Interviewer: What surface of the target does this binder cover?

Designer: A patch of a SnoaL-like domain-containing protein from Actinopolyspora, with charged loops, one face of a helix and some hydrophobic strand residues. Every structure and binding effect here is computed, and none is measured in a laboratory.

Interviewer: The target sequence is: MDELTKLVERLREGFAAADPEILAELWAGDEDGLVYLAGERARPLRTRDEIARYYRQALDPVGSVDTAEVTDQLVEAGEEWGRAFFRFRFAGRDEASGERFDVDVRISIFAQIRDDRWVLVHYHESSPGPL

The starting design, a 94-residue minibinder, is: GLAEFALESARRVLEDPDFDLSEAFDEFADRFEAKGGNFSEEEKIAIAGLAELLLQRANSPSQSMLRLRLRHFIFKAESAGIDQEEQYEAFLRR

Backbone model:
């Protein structure tokens, strides 16, 4: 399993556990110019601190996760840079009310090697177009 | 204060199609938590007003996580004594 495929799996695991610290640790930790564009935001988040804060806020309502699935994955990696595209379904229940949520997005990521680790530098998600 | 922030944010939601709903909610939620309780009637009306306007406007598939956060917030606010339906009705009358 190549390193970028492992990184996608770590991303999935972080969401499956609803654990914002697992997710935040996947990001480059010492640079500006990061890009995180969640589907509901008008502007990208640019720093690891902003991304970590977003993960904590977004996952705070999550009480249980019953689906965290990566499908349609395409991975291309060179020696120092790589990208992946995949579809991601994230479903479960609100921790307070028990209401169900079901998120279905397509994700593009770019990663690079820093200190012998593959880290995220770019994440863009979109929802399926209207049907 | 909290009421003033919520009312100004509500105005922006109604008037500015490019207003960043997620950023506004982030700041609002922080202020709500910092207040912690003991909400005045004016605060309850403003809180319910903003939350409902954000939820109504966050209606696209791309905003699913924002909607989850907003519904979660409304549930918590109701547990803290803010009747969403009643307070939103009061908001609309003003």

Each round alters the incumbent, the best design so far, and replacements are always in the binder. We begin with L68E, in helix 4, where leucine rests against target P61 and F101. Is the variant predicted to bind more tightly?

Designer: No, far less tightly. It has no reliable docked position, probably because a carboxylate is costly to bury against those nonpolar rings.

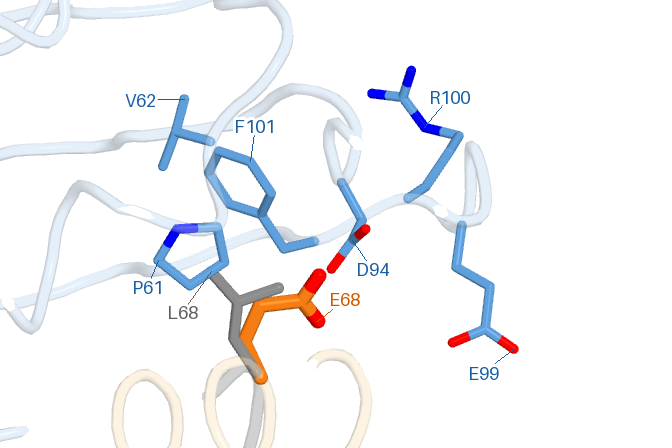
L68E is overlaid on the earlier pose near target P61 and F101, with the old side chain gray, the new one orange and target residues blue. In every panel, a dashed line is a polar contact in that particular model; only those that persist from model to model count as bonds in the text.

Interviewer: Next is E23L+R69I+K76R. E23, in helix 2, grazes target R41. In helix 4, R69 lies against target Q57 and A58, close to R41, and K76 brushes target D60. Tell me what this does to predicted affinity.

Designer: Lowers it sharply, leaving the binder's placement uncertain. Losing two charged side chains may matter, but the three effects can't be separated.

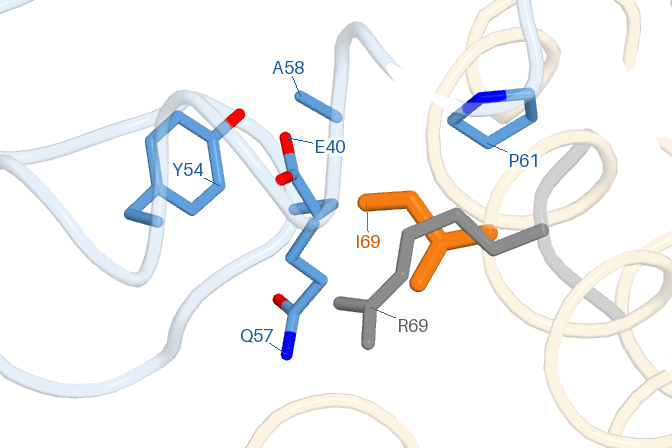
R69I is shown with target E40, Q57 and A58.

Interviewer: Now D26E+E33K+F73L. D26, in helix 2, forms a salt bridge with target R41, while E33 and F73 have no lasting target contact. Is predicted binding up, down or flat?

Designer: Up, and all three carry forward. E26 keeps the bridge and reaches target Q57, K33 skims target D60, and L73 stays clear. Binder R69 also pairs with target E40. Glutamate's extra reach may help, though this round can't assign credit.

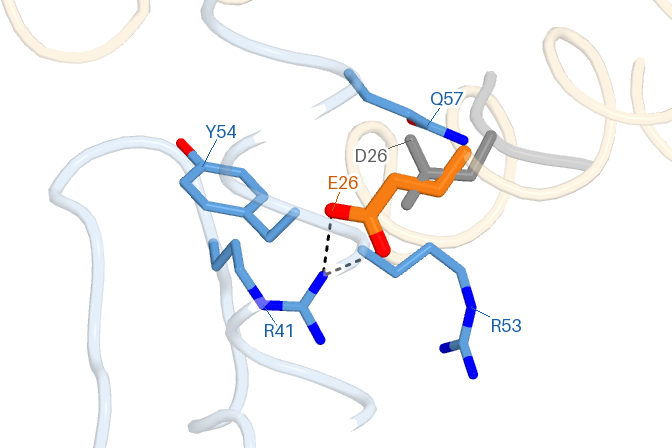
D26E is shown with target R41, Y54 and Q57.

Interviewer: L68I alters the leucine beside target P61 and F101. Is the predicted effect positive, negative or null?

Designer: Positive, so I68 joins the incumbent. It stays against target F101 and leaves P61. The contacts don't explain the gain, but a hydrophobic side chain branching nearer the backbone may fit better.

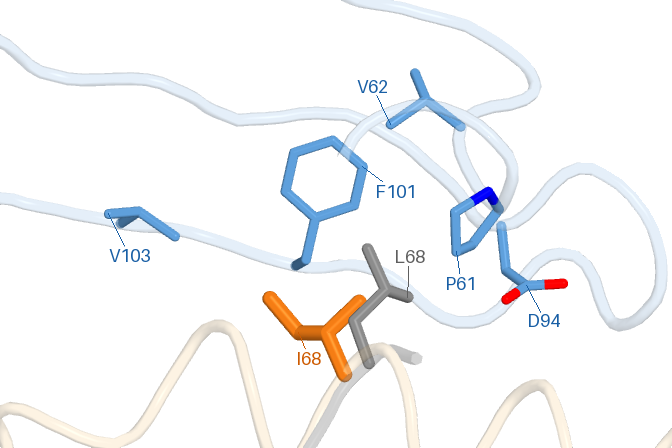
L68I is shown with target P61, D94 and F101.

Interviewer: Consider Q63Y+M65Y+K76R. Loop residue Q63 touches target E40, M65 in helix 4 touches target V103, and K76 now pairs with target E95. Is tighter binding expected?

Designer: No, weaker. Y63 and R76 keep those contacts, while Y65 adds target F90 and a backbone hydrogen bond to E40. Binder S22 and L66 lose contacts with E40, so the bulky rings may unsettle their neighbors.

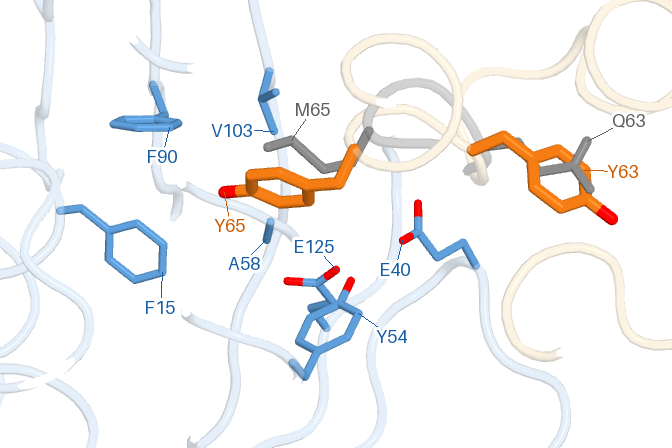
M65Y and Q63Y are shown with target E40, F90 and V103.

Interviewer: A29Y replaces a helix 2 alanine that hardly reaches target Q57. What happens to computed affinity?

Designer: It rises, and Y29 is kept. The tyrosine lies across target Q57 and D60 and hydrogen bonds to D60, plausibly covering surface that alanine leaves open.

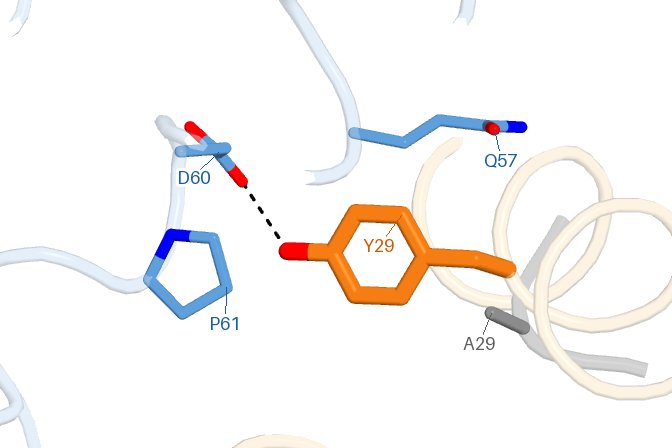
A29Y is shown with target Q57, D60 and P61.

Interviewer: I74K changes a helix 4 residue with no persistent target contact. Up, down or flat in the prediction?

Designer: About flat, so the incumbent stands. Lysine doesn't engage the target either, which probably explains the tolerance.

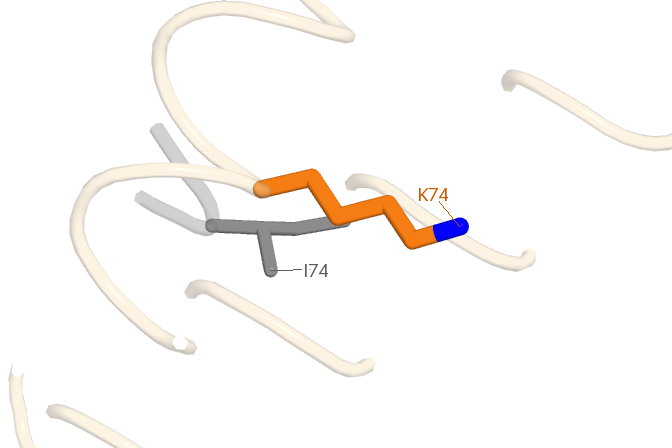
I74K is shown with no target residue close enough to draw.

Interviewer: E26R replaces the glutamate that pairs with target R41 and touches Y54 and Q57. Is the modelled effect positive, negative or null?

Designer: Strongly negative, with no dependable arrangement of the complex. Arginine would face target R41, with R53 nearby, so repulsion likely replaces attraction.

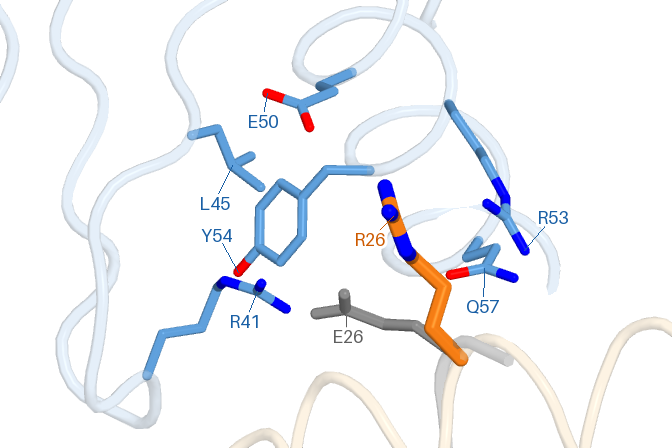
E26R is shown with target R41, R53 and Q57.

Interviewer: With R69M, the outgoing arginine bridges to target E40 and leans on A58 and P61. Does the variant bind more tightly in the model?

Designer: No, less tightly. Methionine settles against target Q57 and A58 but cannot pair with E40. A long nonpolar chain seems to do only part of arginine's job.

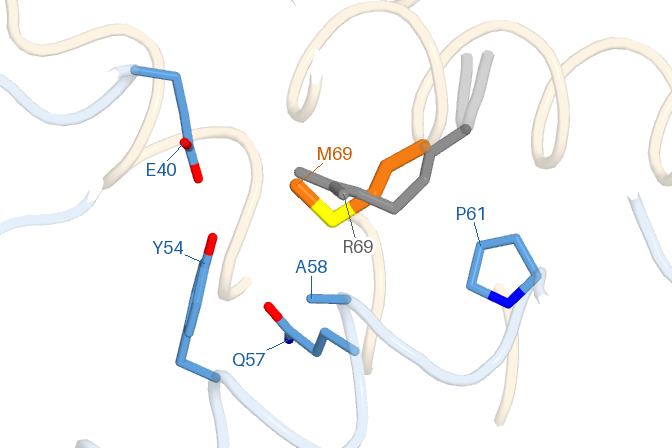
R69M is shown with target E40, Q57 and A58.

Interviewer: Take E26D+D30E+R71N. E26 engages target R41, Y54 and Q57, D30 in helix 2 hydrogen bonds to Q57, and R71 in helix 4 pairs with target E99. What does this do to expected affinity?

Designer: Lowers it greatly. D26 retains the R41 bridge and E30 the Q57 bond, but N71 loses touch with the target. The missing E99 bridge may contribute, though it isn't tested alone.

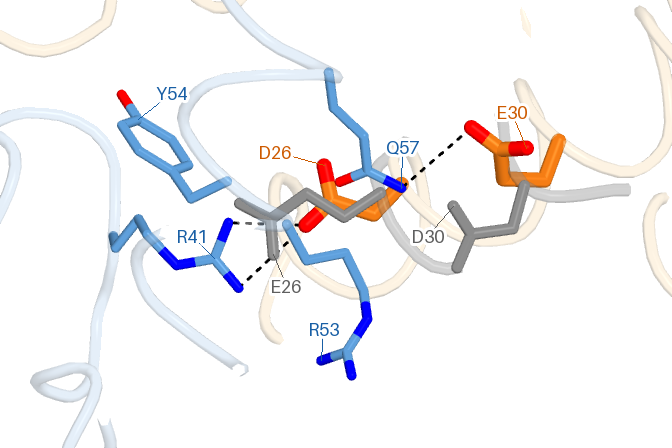
E26D and D30E are shown with target R41, R53 and Q57.

Interviewer: And E26D alone, shortening that link to target R41, Y54 and Q57? Is computed binding up, down or flat?

Designer: Down. Aspartate still reaches target R41 and Q57, but not Y54, and binder M65 and I68 lose some contacts. With charge unchanged, length probably matters. This supports a role for D26E in the earlier gain.

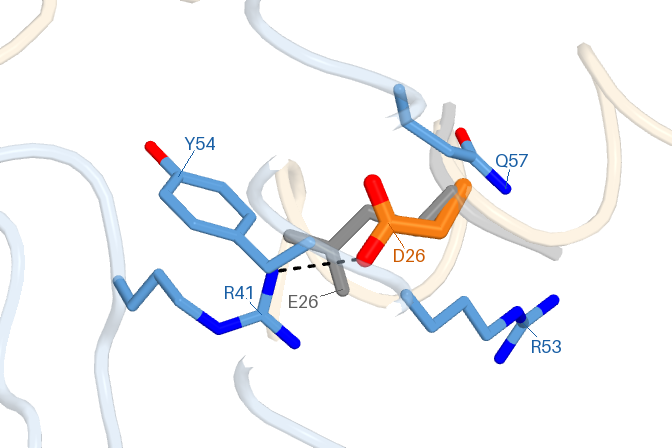
E26D is shown with target R41, Y54 and Q57.

Interviewer: Now Y29Q+L66Y+R69S. Y29 touches target Q57 and D60, the backbone of L66 in helix 4 bonds to target E40, and R69 meets E40, A58 and P61. What sign does the predicted effect take?

Designer: Negative, by a wide margin, and no trustworthy pose emerges. Serine lacks arginine's charge and reach, a plausible cause, but the other replacements may share the blame.

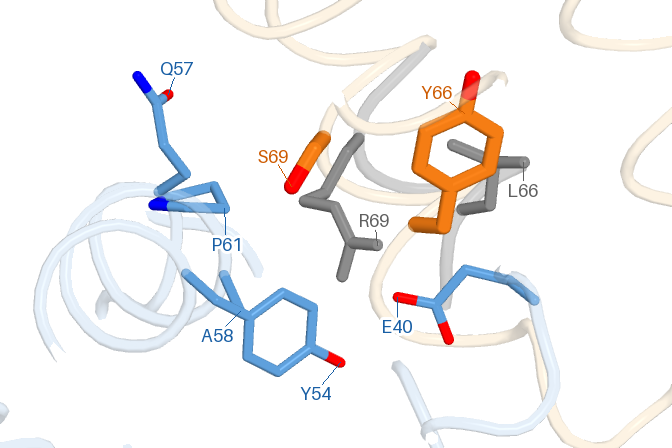
R69S and L66Y are shown with target E40, Q57 and A58.

Interviewer: R69D reverses the charge that pairs with target E40, beside A58 and P61. Is it predicted to bind more tightly than the incumbent?

Designer: No, much less tightly. Aspartate only grazes target Q57, A58 and P61. Methionine's smaller penalty suggests that both length and charge count here.

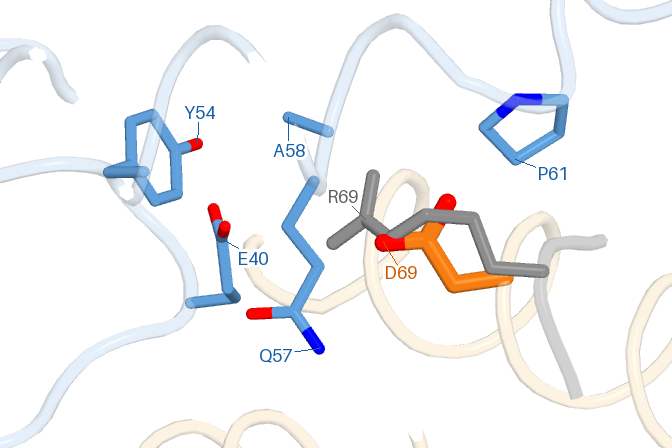
R69D is shown with target E40, A58 and P61.

Interviewer: Y29H swaps the ring that covers target Q57 and bonds to D60. Tell me what it does to modelled affinity.

Designer: Leaves it about unchanged, and Y29 stays. Histidine keeps the Q57 contact without the D60 bond, so that bond appears dispensable.

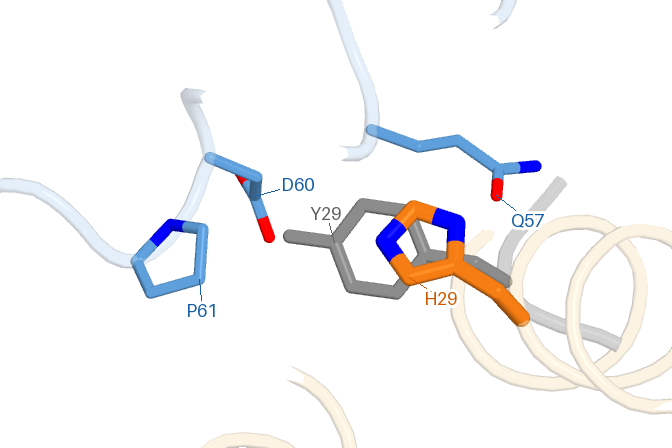
Y29H is shown with target Q57, D60 and P61.

Interviewer: Next, E26T+D30Y+I68L. E26 pairs with target R41, D30 bonds to target Q57, and I68 now sits against target D94, E99 and F101. Which way does predicted binding go?

Designer: Down. T26 bonds to target Q57 but gives up R41, Y30 lies against R53 and Q57, and L68 returns to P61 and F101. Losing two acids near target arginines could hurt, as could undoing L68I.

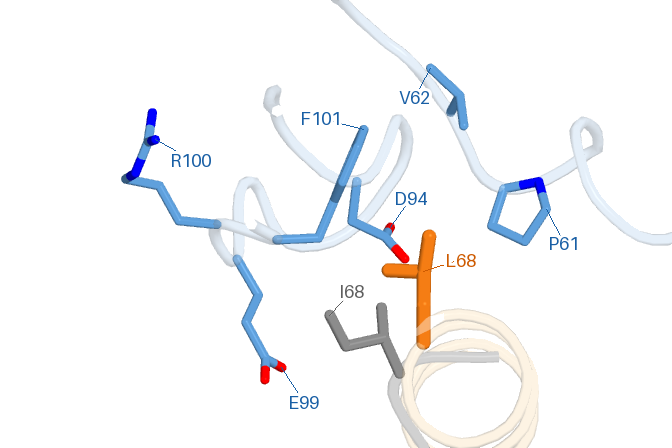
I68L is shown with target P61, D94 and F101.

Interviewer: Y29D puts an acid where tyrosine meets target Q57 and D60. Is the computed effect positive, negative or null?

Designer: Roughly null, so the incumbent remains. Aspartate scarcely touches Q57, which weakens the idea that covering this surface is essential. Binder D20 gains a bridge to target R43 and might compensate, but the contacts don't explain why tyrosine beats alanine yet ties with aspartate.

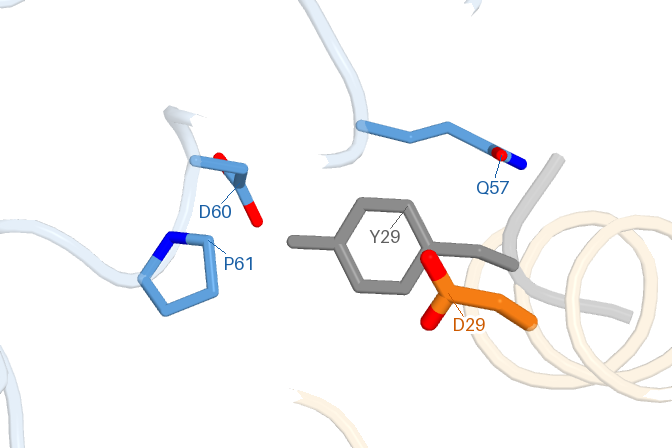
Y29D is shown with target Q57 and D60.

Interviewer: I68S replaces the isoleucine against target D94, E99 and F101. Should we expect tighter binding?

Designer: No, the prediction is weaker. Serine makes only glancing contact with F101, and binder H72 loses target A96. A small polar group probably leaves this hydrophobic spot underfilled.

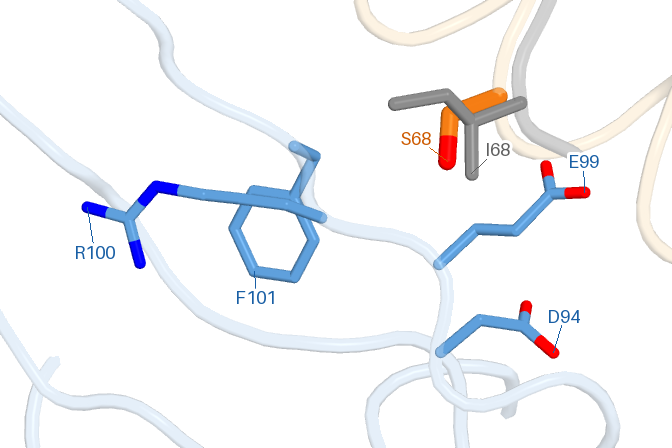
I68S is shown with target D94, E99 and F101.

Interviewer: D20K changes a loop residue that touches target R41 and A42 and bonds to the A42 backbone. What does it do to predicted affinity?

Designer: Raises it, and K20 enters the incumbent. Lysine lies along target A42 and R43, despite sharing R43's charge. The local contacts don't explain the gain. Binder P61 and S62 recover backbone bonds to target S127 and E40, but those also appear in weaker variants.

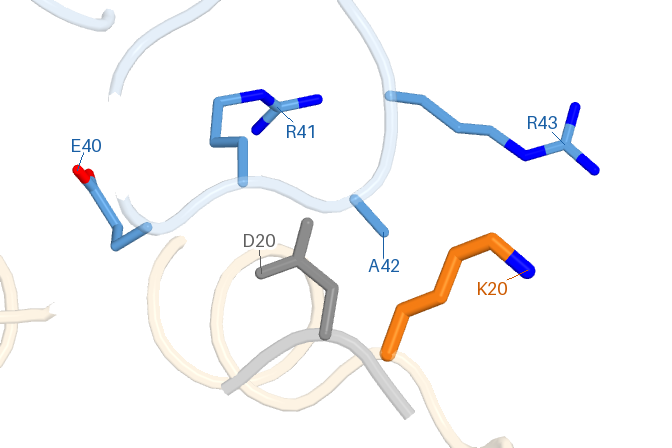
D20K is shown with target R41, A42 and R43.

Interviewer: Then K20R+E26G+L66I. K20 touches target A42 and R43, E26 engages target R41 and Q57, and L66 rests on target E40. Is modelled binding up, down or flat?

Designer: Far down, so the incumbent holds. R20 keeps A42 and I66 keeps E40, but G26 retains only a backbone bond to Q57. Glycine removes the R41 bridge and tends to destabilize helices, making it a likely, though unproven, culprit.

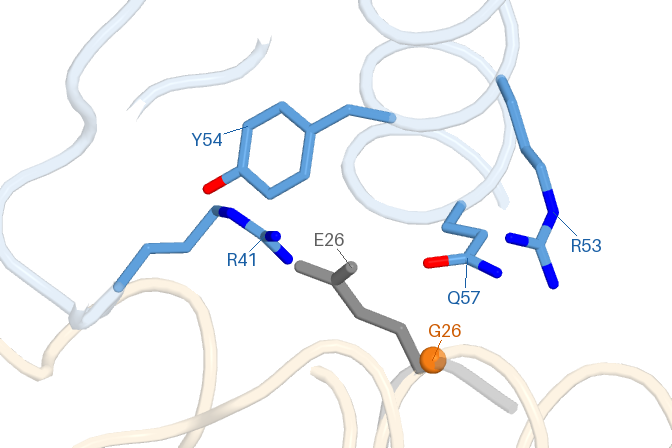
E26G is shown with target R41, R53 and Q57.

Interviewer: Which design comes out best overall?

Designer: The one carrying D20K+D26E+A29Y+E33K+L68I+F73L. It is predicted to bind far better than the start, with a confidently modelled interface.

Its sequence is: GLAEFALESARRVLEDPDFKLSEAFEEFYDRFKAKGGNFSEEEKIAIAGLAELLLQRANSPSQSMLRIRLRHLIFKAESAGIDQEEQYEAFLRR

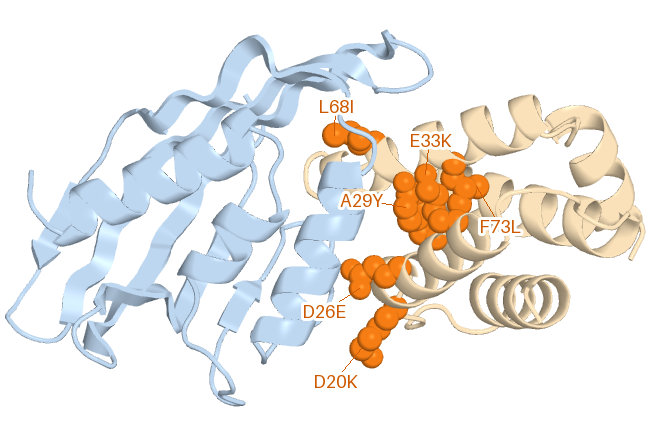
The final complex shows the target in pale blue, the binder in pale orange and side chains that differ from the start as orange spheres.

Interviewer: So what does this target want from a binder?

Designer: The predictions favor acids along binder helix 2, facing target R41 and R53. The best supported is glutamate at 26, with E23, E27 and D30 adding salt bridges in the final model. On helix 4, they favor arginine at 69, long and positive enough to lie along target Q57 and A58 and pair with E40, and a hydrophobic residue at 68 against target F101, with isoleucine the best tried.

Lysine is preferred over aspartate at binder position 20, for unclear reasons. Position 29 accepts tyrosine, histidine or aspartate, and 74 tolerates lysine. Binder K33, R71 and K76 pair with target D60, E99 and E95, while H72 and F75 cover the target stretch from D94 to S97, though none of these is tested alone.

The predictions argue against shortening or reversing the acid at 26, putting an acid or a small polar residue at 68, and removing or reversing the positive charge at 69.